Scientist: What surface does this nanobody cover on its target, a CDI immunity protein domain-containing protein from a marine sediment metagenome?

Colleague: A patch of loops, strands and helix that mixes hydrophobic and acidic side chains. The structures are predicted, and every effect comes from comparing modelled interfaces rather than from measurement.

Scientist: The target sequence is MGLEKRKFMTVGQIDATGVRGPHEKELDDISKAKYPIFVNLNKEKLNKIVTEELGGKIENIGFNEDWAITMEMFPEVNIHLAYSYFGDEFGDGIEAEFKCYFSGERVWWVPGEDSATYIDIIMDFMERMIKGKDPFEKSYNKLTDLMKKVLIQDDEHY

The starting nanobody, numbered sequentially along its chain, is QVQLQESGGGLVQAGGSLRLSCAVSGSISSLLRMGWYRQAPGKQREFVASIYINGDTKYRDSVKGRFTISRDNAKNTVYLQMNSLKPEDTAVYYCNARPNFLDTDRPGEQYWGQGTQVTVSS

A model of the two together, with the target as the first chain:
């Protein structure tokens, strides 16, 4: 019963087209942009964010990754974000990467074109939690003060 | 704490072979990645080869096809077989190990050996 039973699938495998399309590239681009957030993140802080704030877990899923975040995307569909740290092993200035996998009985239901959006949301949340409150804290205080007198448009948060 | 001890360095003529060994004081199967780096005088330390917990290997391009990294879990030892040695392979060779992240509380934790000298004469 302790053996790994889950089948892990990439976006390309789920799409059943066999084409490494824009969705895989989008995931690679997110990896390049966001991996620096995690380079010095210790296990205790990672576990606290993932379990207490995201409602997921950290584990190893068997791809030589340092760690993976597992979250339920939908009932019977899990998303897995596997982080691998290389340091200067390749000499190209890229120290780490993320890979995305899916598991569960309903993985073929995953809308491949929306996968990058889910990962962006997770990564943005992780970045906020790791860095703490961002420079826009003052903007929220300003908005609160102005709402005492006048309602204002708040679409500048994007 | 894991300790690493290199051996097998020495002087060899160009075209020759050496086999480096790295003995591990803990369980080698608890390490995510082990590898070899080297440093020539006046140069920065550079990656040579690595072997991952699942057996995957990676090599610096300049040694690919000439060097082979392997491990023996029963002996808690990692090897670097170096064939067709060239004068530019002359360096101090260091064994390196990284634990599985979930078995440690410290990001980027690595263990280094003391180094073993490899000298390739022309």

We begin with Tyr52Ser and Phe101Met in the binder. What do the original residues touch?

Colleague: Tyr52, in CDR2, rests against target Asn64 and hydrogen-bonds to Glu89. Phe101, in CDR3, nestles among target Lys43, Leu46, Asp66 and Trp67. The variant is predicted to bind far more weakly. It has no reliable pose, but losing two aromatic rings plausibly costs packing.

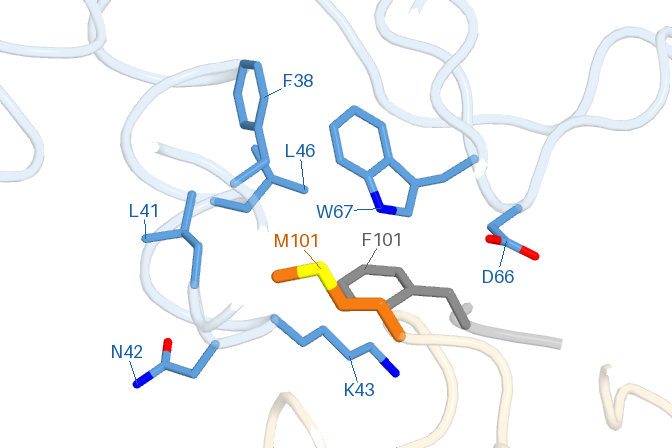
Phe101Met near target Lys43, Leu46 and Trp67, with the old side chain gray, the new one orange and target residues blue. Throughout, dashed lines are the polar contacts of just the one model drawn; the text counts only contacts that most of the models share.

Scientist: What about Asn54Thr with Leu102Ile?

Colleague: Asn54, in CDR2, hydrogen-bonds to target Asn64. Leu102, in CDR3, lies against target Ile58 and Glu59, its backbone bonding to Lys43. Computed binding drops sharply, and the pose is uncertain. Both replacements branch close to the backbone, which may strain these loops.

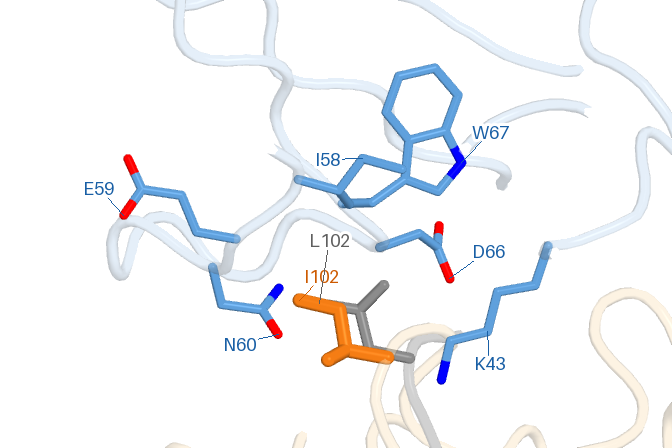
Leu102Ile near target Lys43, Ile58 and Glu59.

Scientist: And Tyr52Ser with Phe101Trp?

Colleague: These replace the ring against target Asn64 and the ring beside target Trp67. The calculation strongly disfavors the pair, and no dependable pose emerges. Tryptophan may be too bulky, though the recurring Ser52 could be responsible.

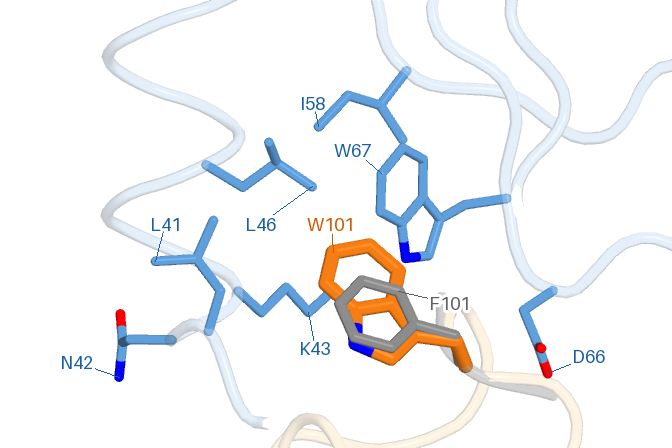
Phe101Trp near target Lys43, Leu46 and Trp67.

Scientist: How about Tyr52Met and Pro107Leu?

Colleague: Tyr52 meets target Asn64 and Glu89, while Pro107, in CDR3, lies along target Asn40, Leu41 and Asn42. This trial ranks worse. Its contacts can't be trusted, but proline's rigidity may help shape the loop.

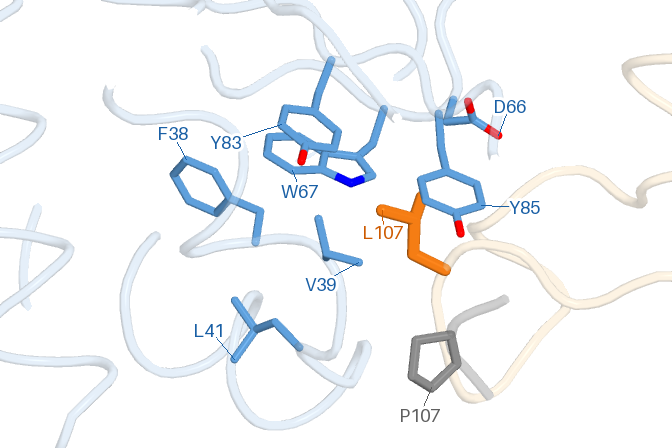
Pro107Leu near target Val39, Leu41 and Tyr85.

Scientist: Suppose we combine Asn100His and Phe101Ser?

Colleague: Asn100 hydrogen-bonds to target Asn60, and neighboring Phe101 fills the pocket by target Leu46 and Trp67. The mutations are predicted to destabilize the complex. The pose is unresolved, though serine would presumably leave that pocket largely empty.

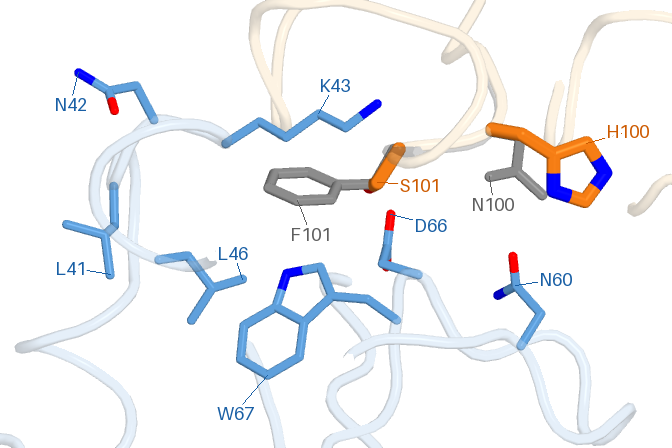
Asn100His and Phe101Ser near target Leu46, Asn60 and Trp67.

Scientist: What happens with Arg33Ser and Lys58Ser?

Colleague: Arg33, in CDR1, forms a salt bridge with target Glu89 and bonds to the backbone of Phe86. The binder's Lys58, in CDR2, leans on target Phe90. Computed binding is essentially unchanged, so the baseline remains the starting design. Ser33 has no stable contact, but Ser58 hydrogen-bonds to target Glu89, perhaps compensating.

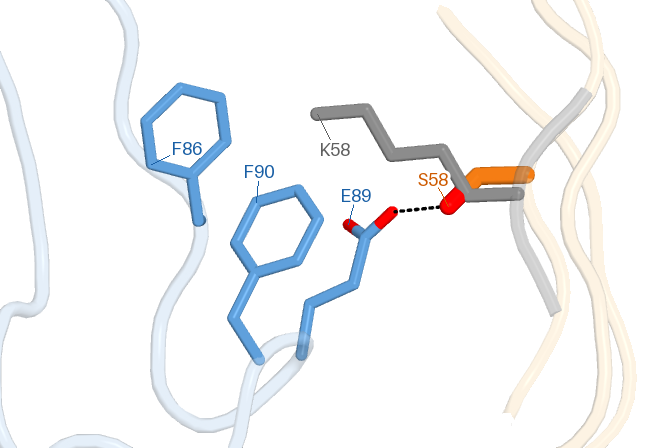
Lys58Ser near target Phe86, Glu89 and Phe90.

Scientist: And Leu32His with Leu102Phe?

Colleague: Leu32, in CDR1, touches target Asn64 and Asp66, and Leu102 touches target Lys43, Ile58 and Glu59. This design is predicted to bind more tightly and becomes the baseline. His32 hydrogen-bonds to the backbone of target Asn64, while Phe102 keeps leucine's contacts and reaches target Trp67. Either gain may outweigh the losses elsewhere: hydrogen bonds from Tyr52 and Asn100, and packing by Asn54.

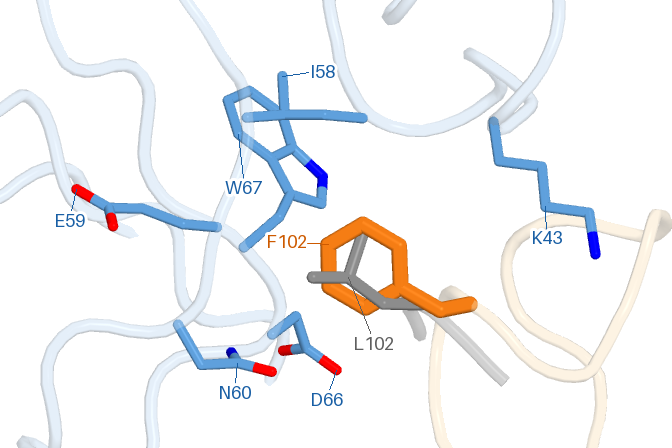
Leu102Phe near target Lys43, Ile58 and Trp67.

Scientist: From there, what do Tyr52Phe and Phe101Ser do?

Colleague: Tyr52 now only rests on target Asn64, and Phe101 has added target Asn42 to its contacts. The result ranks far worse, with no trustworthy pose. Phe52 preserves the ring, so I suspect the shrunken side chain at 101, although nothing isolates it.

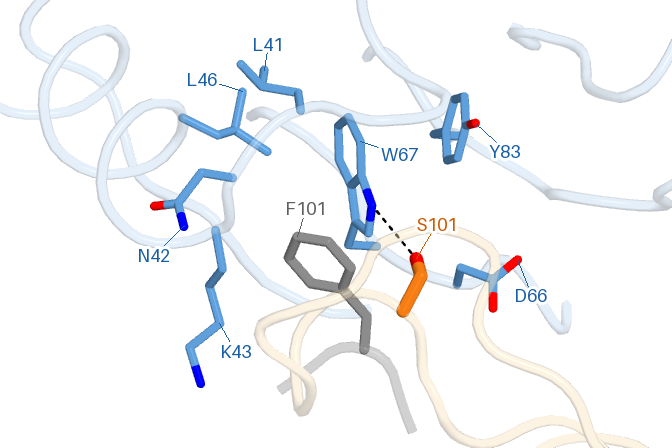
Phe101Ser near target Asn42, Leu46 and Trp67.

Scientist: What about Arg33Asn and Phe101Arg?

Colleague: Arg33 pairs with target Glu89, and Phe101 occupies its pocket. The calculation predicts a heavily destabilized complex and cannot place the binder reliably. Arginine at 101 would bring positive charge beside target Lys43 and the hydrophobic Leu46, probably a poor match.

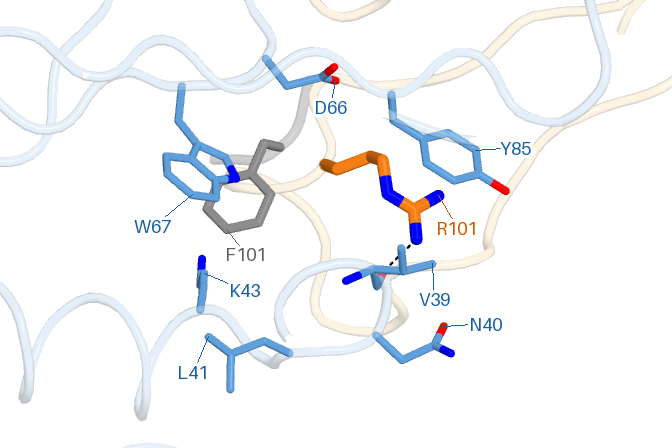
Phe101Arg near target Lys43, Asp66 and Trp67.

Scientist: How do Ile53Asn and Gly108Ser fare?

Colleague: Neither Ile53, in CDR2, nor Gly108, in CDR3, touches the target consistently. Computed binding goes up, and both mutations join the baseline. Asn53 still makes no lasting contact, whereas Ser108 hydrogen-bonds to the backbone of target Val39 and sits against Tyr85. That makes serine the likelier contributor, though the two change together.

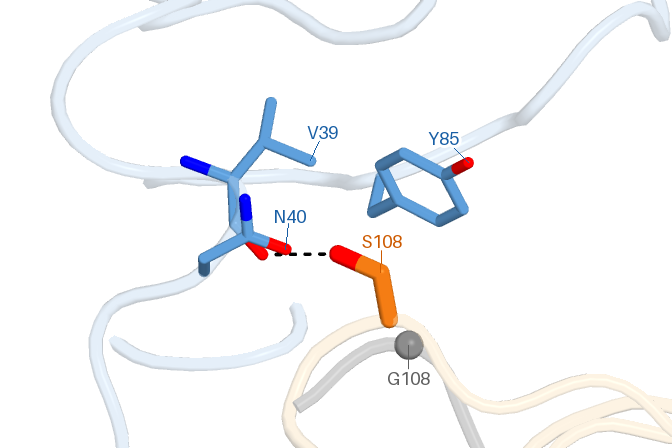
Gly108Ser near target Val39, Asn40 and Tyr85.

Scientist: And Asn54Asp with Arg106Pro?

Colleague: Asn54 hydrogen-bonds to target Asn64, while Arg106, in CDR3, has no regular partner. Predicted binding is much weaker, and the pose is unclear. A proline directly before Pro107 might distort the loop, and both mutations make the binder more negative against an acidic surface.

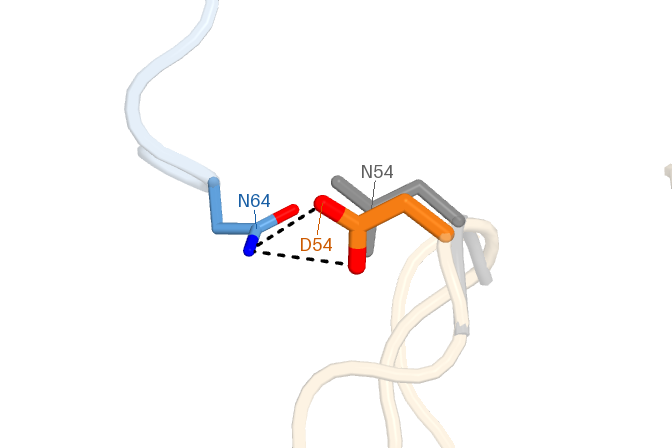
Asn54Asp beside target Asn64.

Scientist: What if Asn54Asp comes with Ser30Asp instead?

Colleague: Ser30, in CDR1, makes no sustained contact, and Asn54 has its bond to target Asn64. This combination ranks worse. Asp54 keeps the bond and Asp30 gains no partner, but Arg33 loses a hydrogen bond it has been making to the backbone of target Tyr85. Repulsion from target Glu65 and Asp66 could also contribute.

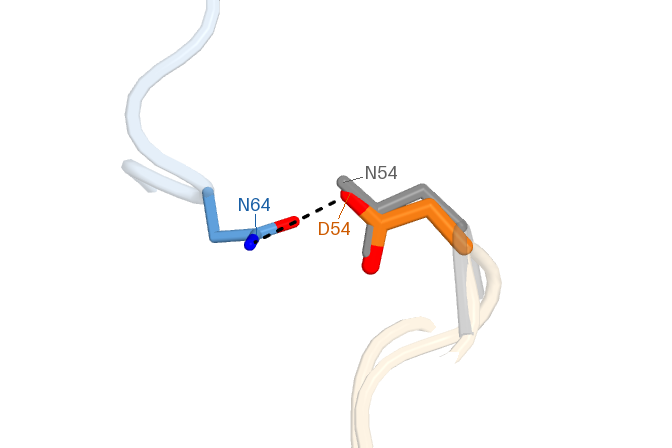
Asn54Asp and target Asn64.

Scientist: How about Asp103Tyr and Ser108Phe?

Colleague: Asp103, in CDR3, only grazes target Lys43, while Ser108 engages target Val39 and Tyr85. The pair is strongly disfavored by the calculation. Tyr103 finds no steady partner. Phe108 touches target Val39 but gives up the hydrogen bond and the Tyr85 contact, suggesting that this spot suits a small polar group.

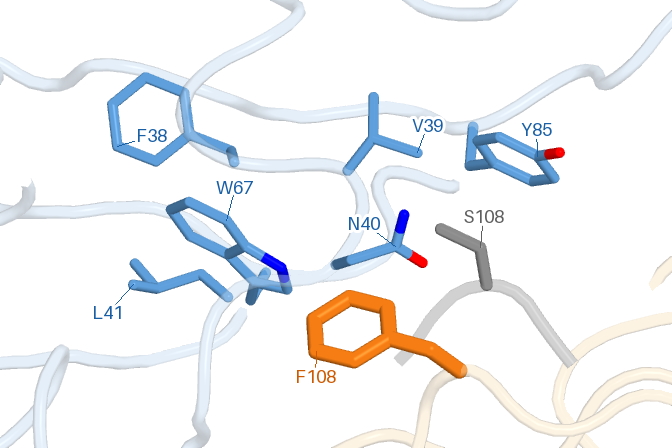
Ser108Phe near target Val39, Asn40 and Tyr85.

Scientist: What do His32Tyr and Ser50Tyr do?

Colleague: His32 bonds to the backbone of target Asn64, and Ser50, in CDR2, now just brushes target Glu89. Computed binding falls steeply. Yet Tyr32 keeps that bond and adds contacts with target Glu65 and Asp66, Tyr50 skims target Phe86, and the binder's Asp105 gains a backbone bond to target Lys43. These contacts don't explain the drop.

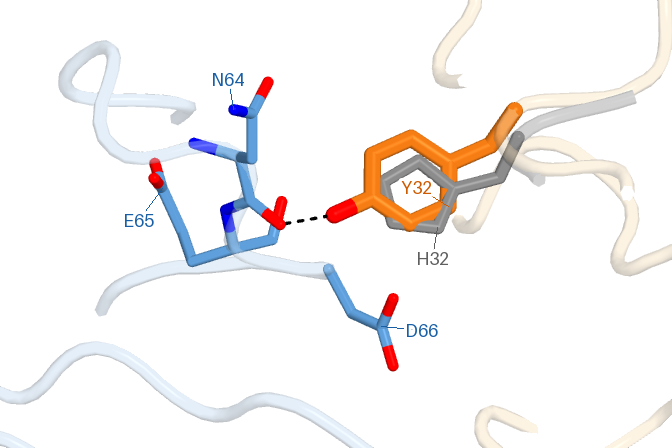
His32Tyr near target Asn64, Glu65 and Asp66.

Scientist: And Arg33Lys with Lys58Arg?

Colleague: Arg33 holds target Glu89 and the backbone of Tyr85. The binder's Lys58 only lightly touches target Phe86, Glu89 and Phe90. The swap is predicted to stabilize the complex, so it becomes the baseline. Lys33 loses the backbone bond but retains the salt bridge, while Arg58 adds another to target Glu89 and lies against Phe90. Flanking that glutamate with two positive charges probably helps.

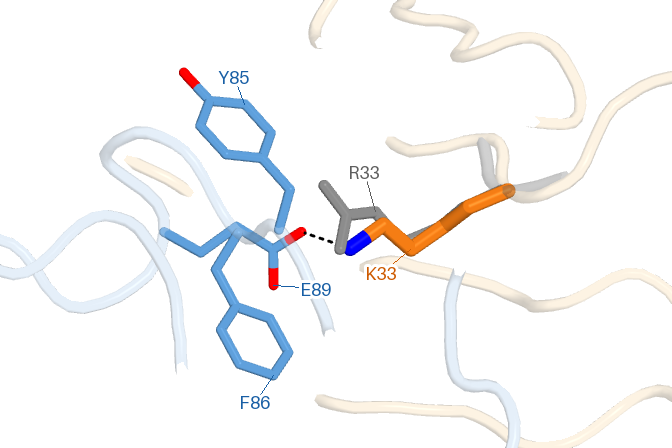
Arg33Lys near target Tyr85, Phe86 and Glu89.

Scientist: Which design is best overall?

Colleague: The one carrying Leu32His, Arg33Lys, Ile53Asn, Lys58Arg, Leu102Phe and Gly108Ser. It ranks far better than the start, with a confidently predicted interface. Its sequence is QVQLQESGGGLVQAGGSLRLSCAVSGSISSLHKMGWYRQAPGKQREFVASIYNNGDTRYRDSVKGRFTISRDNAKNTVYLQMNSLKPEDTAVYYCNARPNFFDTDRPSEQYWGQGTQVTVSS

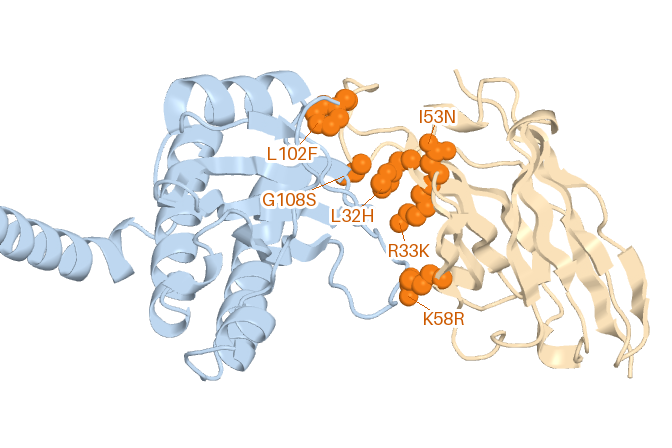
The final complex, with the target pale blue, the binder pale orange and side chains that differ from the start as orange spheres.

Scientist: So what does this target want from a binder?

Colleague: The predictions favor phenylalanines at binder positions 101 and 102, covering target Leu46, Ile58 and Trp67. Beside them, Pro107 and a small, polar Ser108 follow the target stretch from Val39 to Asn42. His32, Tyr52, Asn54 and Asp56 surround target Asn64 with rings and hydrogen bonds. Charges are complementary: Lys33 and Arg58 meet target Glu89, Arg98 meets target Asp66, framework Arg45 meets target Asp88, and Asp105 meets target Lys43.

The calculation disfavors variants that replace Phe101 or Tyr52, add acid at 54, or put bulky rings at 50 or 108. Because the mutations all come in pairs, each single-position preference remains an inference.